Antibody substitutions against a HicB family antitoxin

The target is a type II toxin-antitoxin system HicB family antitoxin from unclassified Syntrophobacterales, possibly a single domain of it: MGQIYTALIRKSKLEYVAVCLELNITARGTDIADIETNLKNAIEVYLEDVKEHPETIVSPISTEELIEFLV

The starting antibody Fv, numbered sequentially along its heavy (H:) and light (L:) chains, whose prefixes distinguish its residues from the target's: VH: QVQLLQGGAGLLKPSETLSLTCAVYGGSISDYDWSWIRQPPGKGLEWIGEIDKDGDTNYNPSLESRISISVDTSKNQVFLRVRFVTAADTAVYFCSGLGYTKEAPGALSIWGQGTMVTVSS VL: DIVMTQSPLSLPVTPGEPASISCRSSQSRGGFSFIGIIVWYLQKPGQAPHLLIYLISNRASGVPGRFSGSGSGTDFTLKISRVEVEDVGVYYCMQKFVDSITFGQGTKLEIK

Predicted starting complex, target first:
């Protein structure tokens, strides 16, 4: 992963939740280090899938989706 | 439209306790997290702390030992107390509401008029 | 501890000219720029701050279209396409990261 991604993080009751803004991929974790690992893995899986399915549209998170993530 | 009206003492001596109130009109106190922010004369904004809708508080670590934020839902009011004030606590103090609704989530969208607090040297 | 660094701190502008204010967050981790909620405020002389931009790029209700926000990673920008006299004041970026709120130092915009 050569690109720096932007991940907005928030705390939920018992865990942390983050969303990669550029790819609209989320991950959960018990702490920030755990979420970093889980988000990296989710992005790697997603990008490999995009290679195999070139019709896939890669879109950043929309304002509406980001608001939903936060509320 | 939610409006905030601030009250409380404006002139203190060193070591006294600063007590400020923030009355909420046109809305429910439970719809927002409440923050206090201060601004020394000619300087920038400094977050003091917050209280969420569940009554849990988070404070700026540099002030934490002296700060108390609370709510009174029956009076629809938010309170700030700062113990053992010094001249360094001289500032305008603002209360502000932070919403988690669809309207500007996570932003301090509602602000009181500010209360000037002077601590004599 | 998160630090929000604004640049410039003083911004004299001729009315009708553009203005640009940057804000940089100090946190970064493992190929990610982990951020919280990014917000911009204007404090006009003698007033409380008021909301301009929320979630990096969304104008608050009643904010003129000449204001725009952008950014990614740890770098965020507020732009005014054509400064008007009523835009004078101090601009603050803010981040709410998990349980804490941090303000930038402020940028004082003045008419020259």

Every structure and outcome here comes from computed predictions of the interface, and no affinity has been measured.

1. The first mutant changes N to V at position L:58, in CDR-L2, and is predicted to be neutral. The asparagine rests against target T63 and hydrogen bonds to it. Valine has no polar side-chain group and only grazes T63, while L:L55 picks up a contact with I67. The hydrogen bond seems dispensable, and the starting design remains the running best.

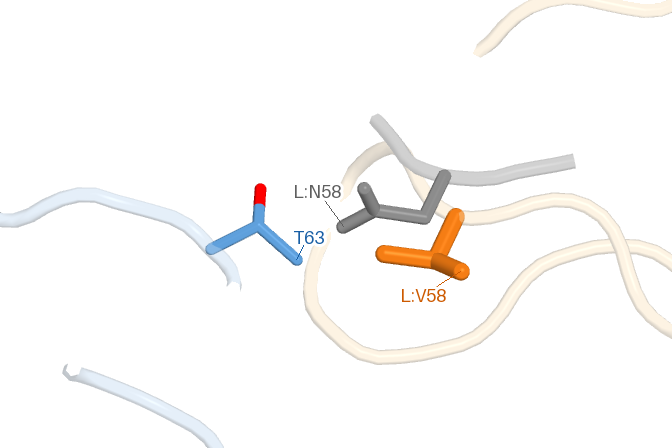
N to V at position L:58 beside target T63, with the old side chain in gray, the new one in orange and target residues in blue. Dashes in these pictures mark polar contacts in a single prediction; a bond that most other predictions lack is treated as absent in the text.

2. Changing R to N at position L:29, in CDR-L1, is predicted to be tolerated. Arginine lies against A33 and E36 on a target helix and forms a salt bridge with E36. The shorter, uncharged asparagine hardly reaches E36. Exposed salt bridges often contribute little because water competes for both charges, which may be the case here. The arginine stays.

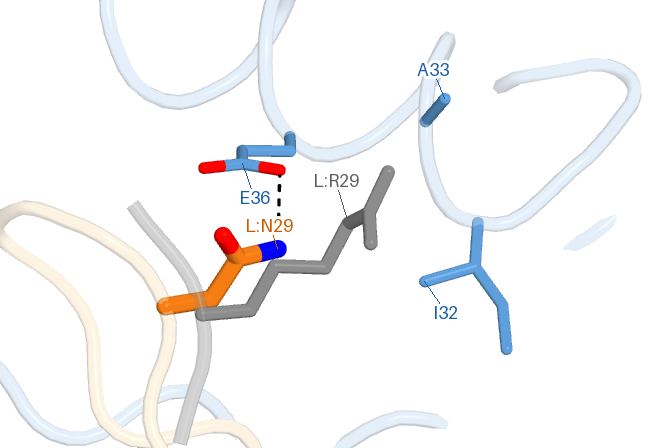
R to N at position L:29, with target I32, A33 and E36.

3. This mutant combines T to L at position H:101, in CDR-H3, with S to I at position L:33, in CDR-L1, and is predicted to bind worse. H:101 is peripheral, trading a faint contact with V71 for one with I67. L:S33, however, forms backbone hydrogen bonds with Y5 and A7 on a target strand. Isoleucine loses these and sits against helix residues L39, K40 and I43. The binder moves, and L:F32 takes over the backbone bond to Y5. A side chain drawn toward the helix may pull the loop out of register, though the substitutions are not tested separately. Neither is kept.

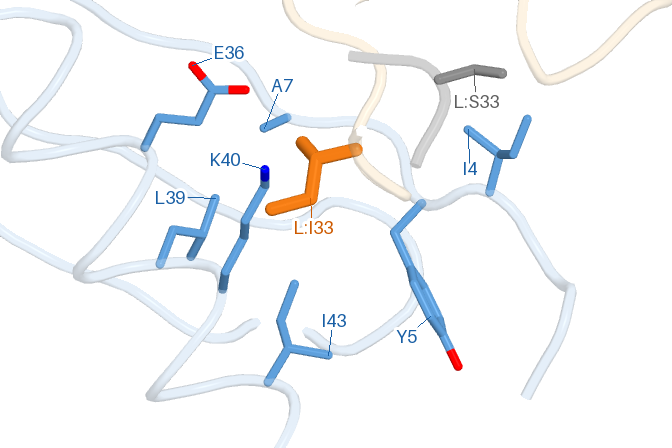
S to I at position L:33, with the old binder laid onto the new pose, and target I4, Y5, A7, E36, L39, K40 and I43.

4. F to L at position L:97, in CDR-L3, leaves predicted binding about the same. The phenylalanine ring lies against target I9, which leucine only brushes. Full aromatic coverage of I9 appears unnecessary in this design, at least with a hydrophobic replacement. The running best is unchanged.

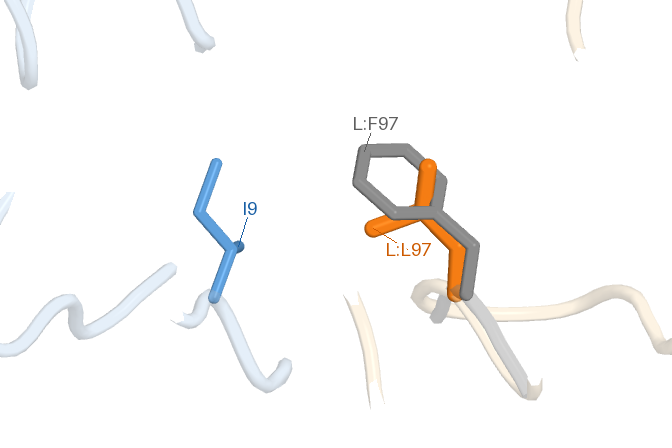
F to L at position L:97, next to target I9.

5. With G to K at position L:30 and F to S at position L:32, both in CDR-L1, the modelled interface deteriorates. The glycine has only glancing contacts with E36 and K40, and lysine finds no lasting partner. L:F32 sits between strand residue Y5 and helix residues E36, L39, K40 and I43, whereas serine retains just a trace of contact with E36. The binder repositions, losing backbone bonds from L:G31 to Y5 and from L:S33 to A7. Removing the buried ring is the likelier cause, although losing glycine's flexibility could contribute. Both substitutions are dropped.

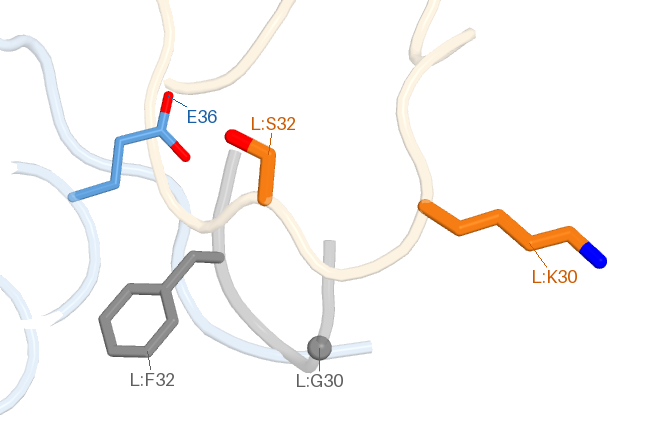
F to S at position L:32 and G to K at position L:30, with the old binder laid onto the new pose, and target E36.

6. S to H at position L:33 is predicted to improve binding. Histidine preserves the backbone bonds to Y5 and A7 and adds side-chain contact with I4 and T6. Elsewhere, H:K102 gains a salt bridge with E68, while L:F34 loses contact with I35, and the hydrogen bonds from L:N58 to T63 and from framework L:G73 to T6 disappear. The ring plausibly helps by covering the strand's surface without disturbing the backbone pairing. This mutant becomes the running best.

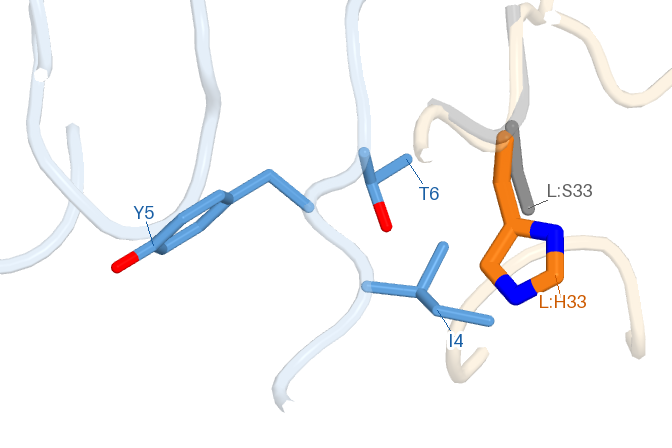
S to H at position L:33, alongside target I4, Y5 and T6.

7. The pair R to K at position L:29 and F to Y at position L:34, both in CDR-L1, is predicted to be neutral. Lysine keeps the charge but loses arginine's contact with A33 and salt bridge with E36. Tyrosine retains phenylalanine's contacts with A7, I9 and E36, reaches I32, and hydrogen bonds to E36. The backbone of L:G31 also switches its hydrogen bond from Y5 to E36. Gains and losses may cancel, or each may be small. Neither substitution is carried forward.

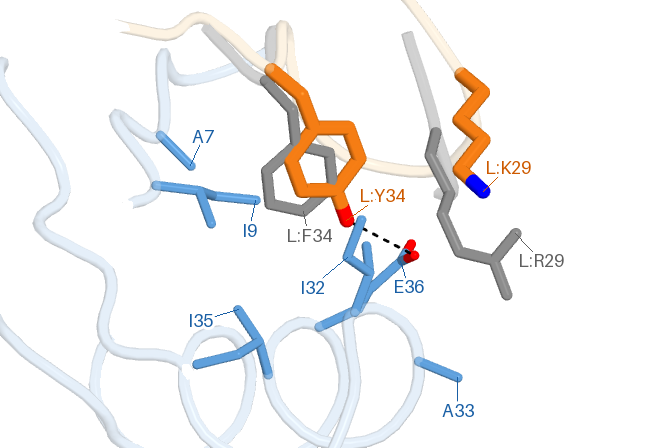
F to Y at position L:34 and R to K at position L:29, with target A7, I9, I32, A33, I35 and E36.

8. A mutant with I to V at position L:35 and I to R at position L:37, both in CDR-L1, is predicted to bind far worse. Valine keeps the contacts with T6 and L8 and the backbone bonds to A7 and I9. Arginine still meets L70, but brings a charge to a hydrophobic patch. Around them, H:P105 loses L70, L:L55 loses L66 and L:H33 loses T6. A long, charged side chain could well disrupt this patch, though a cost from shortening L:I35 cannot be excluded. The running best keeps both isoleucines.

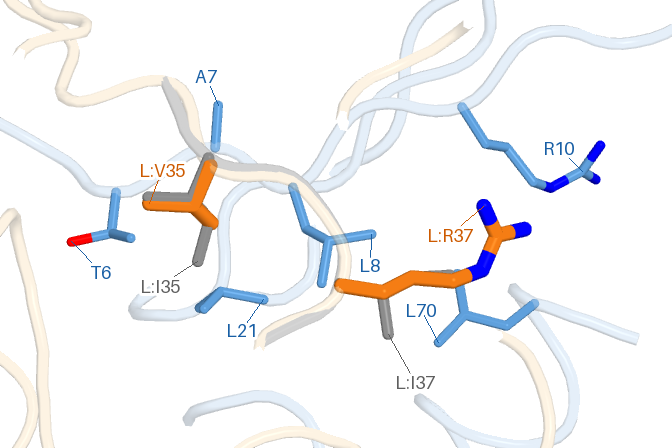
I to V at position L:35 and I to R at position L:37, with target T6, A7, L8, R10, L21 and L70.

9. I to V at position L:37, on its own, is predicted to be tolerated. Valine is a methylene group smaller but still nestles against L70. Together with mutant 8, this suggests that nonpolar character matters more here than exact size. The running best does not change.

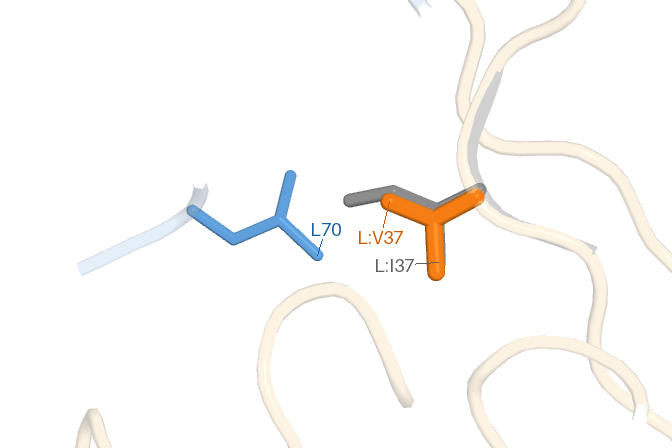
I to V at position L:37, beside target L70.

10. Combining F to Y at position L:34 with N to H at position L:58 is predicted to impair binding. Tyrosine again keeps the contacts with A7, I9 and E36 and hydrogen bonds to E36. Histidine restores the close contact and hydrogen bond with T63 that asparagine lacks in the running best. L:F32 gains A7, while H:P105 loses I67. These contacts do not clearly explain the result, but they show that added hydrogen bonds need not help. The pair is set aside.

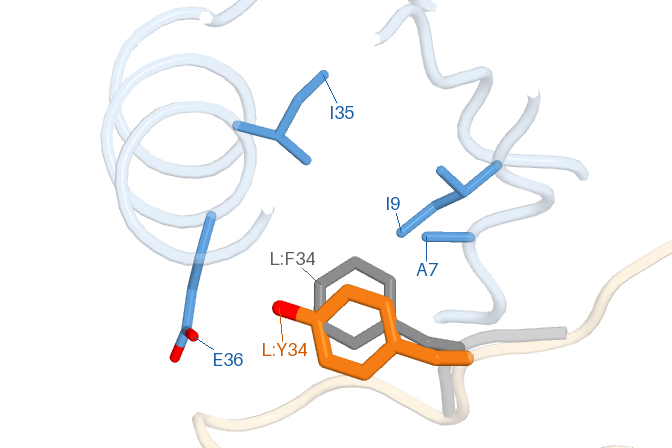
F to Y at position L:34, with target A7, I9, I35 and E36.

11. With I to V at position L:37 and V to G at position L:98, in CDR-L3, the modelled interface improves. L:V37 keeps its contact with L70. L:V98 lies against I9 and Y16, whereas glycine only skims K11 and Y16. Meanwhile CDR-H2 engages target K13: H:D52 and H:D56 form salt bridges with it, and H:D54 lies alongside. Since the L:37 substitution alone is neutral, glycine is the probable source of the gain, perhaps by making room for the heavy chain to approach. Both substitutions enter the running best.

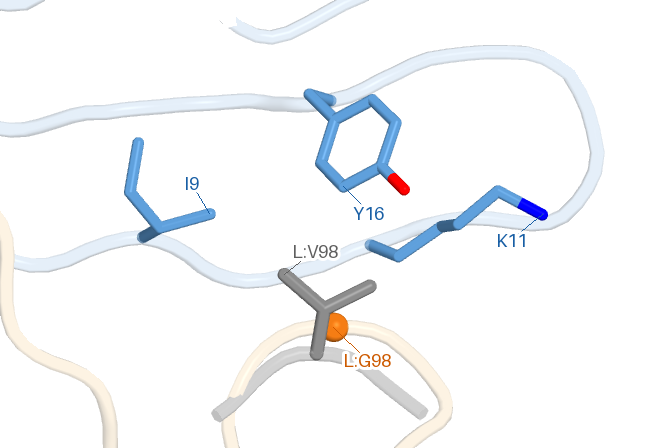
V to G at position L:98, with target I9, K11 and Y16.

12. I to V at position H:29, in CDR-H1, together with N to V at position L:58, is predicted to be neutral. Neither residue at H:29 has a lasting target contact, and at L:58 both only graze T63. As in mutant 1, the asparagine appears to contribute little. Neither substitution is adopted.

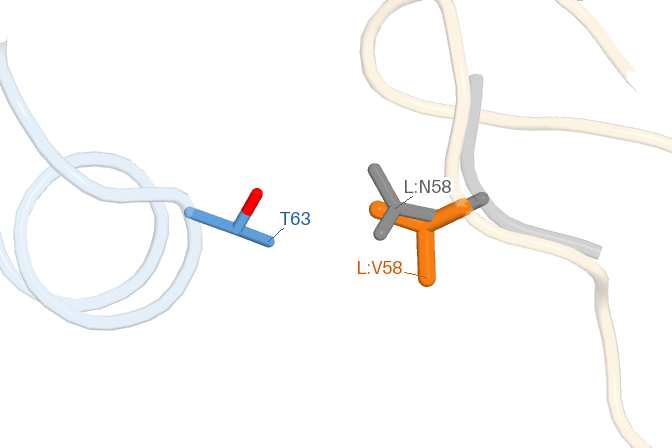
N to V at position L:58, near target T63.

13. Predicted binding is about the same after S to K at position H:109, in CDR-H3, and S to T at position L:100, in CDR-L3. Neither position holds a contact with the target before or after, so the added charge and methyl group have no evident partner. Both serines remain.

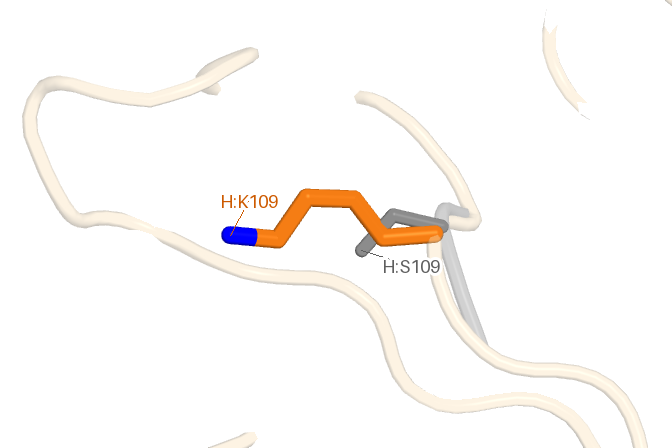
S to K at position H:109, with no target residue close enough to be drawn.

14. Pairing I to V at position H:29 with G to T at position H:99, in CDR-H3, is predicted to be tolerated. Old and new residues alike stay off the target. Even so, H:D52 loses its salt bridge with K13 and H:D54 loses its contact there, which suggests that the full acidic cluster is not required. The running best stands.

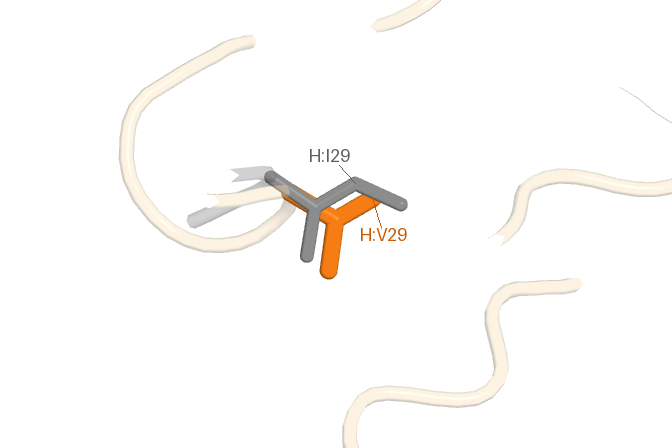
I to V at position H:29, with no target residue near enough to be drawn.

15. G to S at position L:31, in CDR-L1, plus F to T at position L:97 is predicted to be deleterious. The glycine lightly touches Q3, I4 and Y5, and serine forms a backbone bond with Y5. L:F97 now covers both I9 and I32, while threonine scarcely reaches I9. L:H33 also loses T6. Leucine's tolerance in mutant 4 hints that threonine is too small or polar, but that was an earlier background, and the serine may share responsibility. Neither is kept.

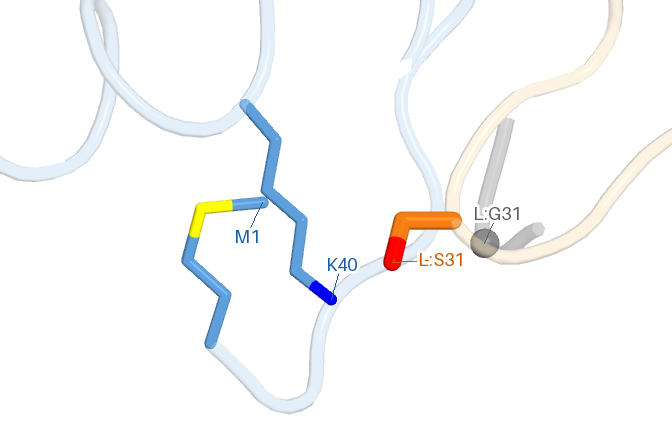
G to S at position L:31, with target M1 and K40.

16. After H to D at position L:33, the modelled interface deteriorates sharply. Aspartate keeps the contact with I4 and the backbone bond to Y5, but loses T6 and the bond to A7. The binder shifts, and the CDR-H2 aspartates release K13, with H:D56 turning to K11. A short, charged side chain probably covers the strand poorly and, as suspected for isoleucine, unsettles the backbone pairing. Histidine stays.

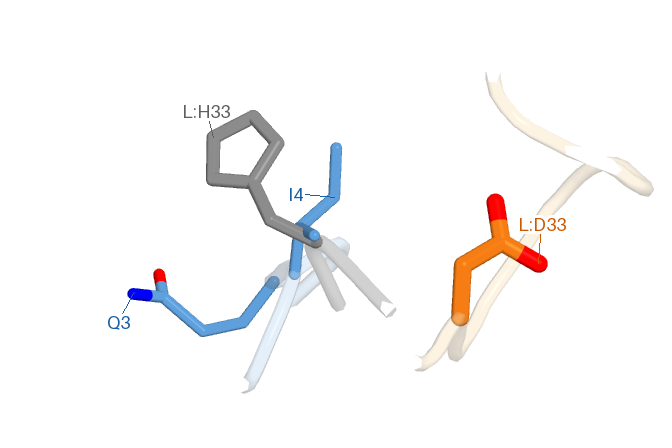
H to D at position L:33, with the old binder laid onto the new pose, and target Q3 and I4.

17. S to T at position L:100, this time alone, is predicted to be neutral. Neither side chain makes a persistent target contact, in agreement with mutant 13, and the serine is retained.

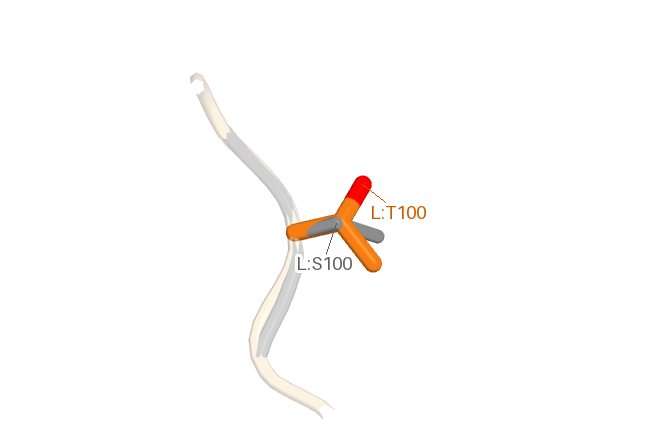
S to T at position L:100, with no target residue close enough to be drawn.

The overall best is mutant 11, which carries S to H at position L:33, I to V at position L:37 and V to G at position L:98. Its interface is modelled with confidence, and it is predicted to bind far better than the starting design.

Final sequence: VH: QVQLLQGGAGLLKPSETLSLTCAVYGGSISDYDWSWIRQPPGKGLEWIGEIDKDGDTNYNPSLESRISISVDTSKNQVFLRVRFVTAADTAVYFCSGLGYTKEAPGALSIWGQGTMVTVSS VL: DIVMTQSPLSLPVTPGEPASISCRSSQSRGGFHFIGVIVWYLQKPGQAPHLLIYLISNRASGVPGRFSGSGSGTDFTLKISRVEVEDVGVYYCMQKFGDSITFGQGTKLEIK

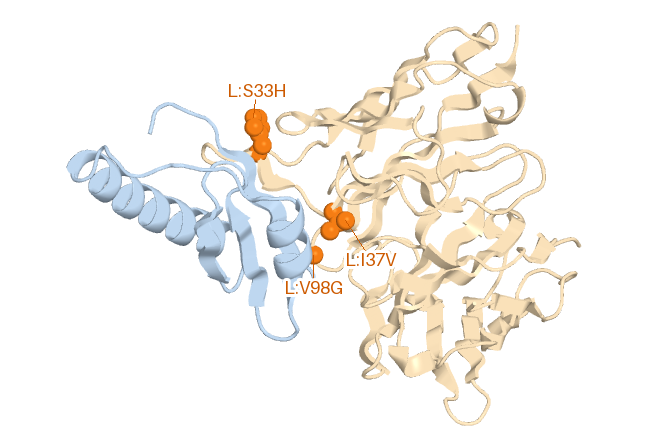
The whole final complex, with the target in pale blue, the binder in pale orange and side chains that differ from the start as orange spheres.

Against this target, the predictions favor a CDR-L1 that pairs with the target strand, through backbone bonds from L:33 to Y5 and A7 and from L:35 to A7 and I9. Histidine is the best residue tried at L:33, where it covers I4 and T6. Aromatic rings at L:32 and L:34 fill the space between strand and helix, with L:F97 nearby on I9 and I32. A second hydrophobic patch, L66, I67 and L70, is met by L:L55, H:P105 and isoleucine or valine at L:37. Glycine appears preferable to valine at L:98. At the edges, the CDR-H2 aspartates meet K13, L:D99 meets K11 and H:K102 meets E68, though none of these is substituted directly.

The predictions most clearly disfavor aspartate at L:33. On the weaker evidence of paired substitutions, they also argue against isoleucine there, arginine at L:37, and small polar residues at L:32 or L:97. They show little reward for polar contacts from L:29 to E36 or from L:58 to T63, and give priority to preserving the strand pairing and the hydrophobic contacts around it.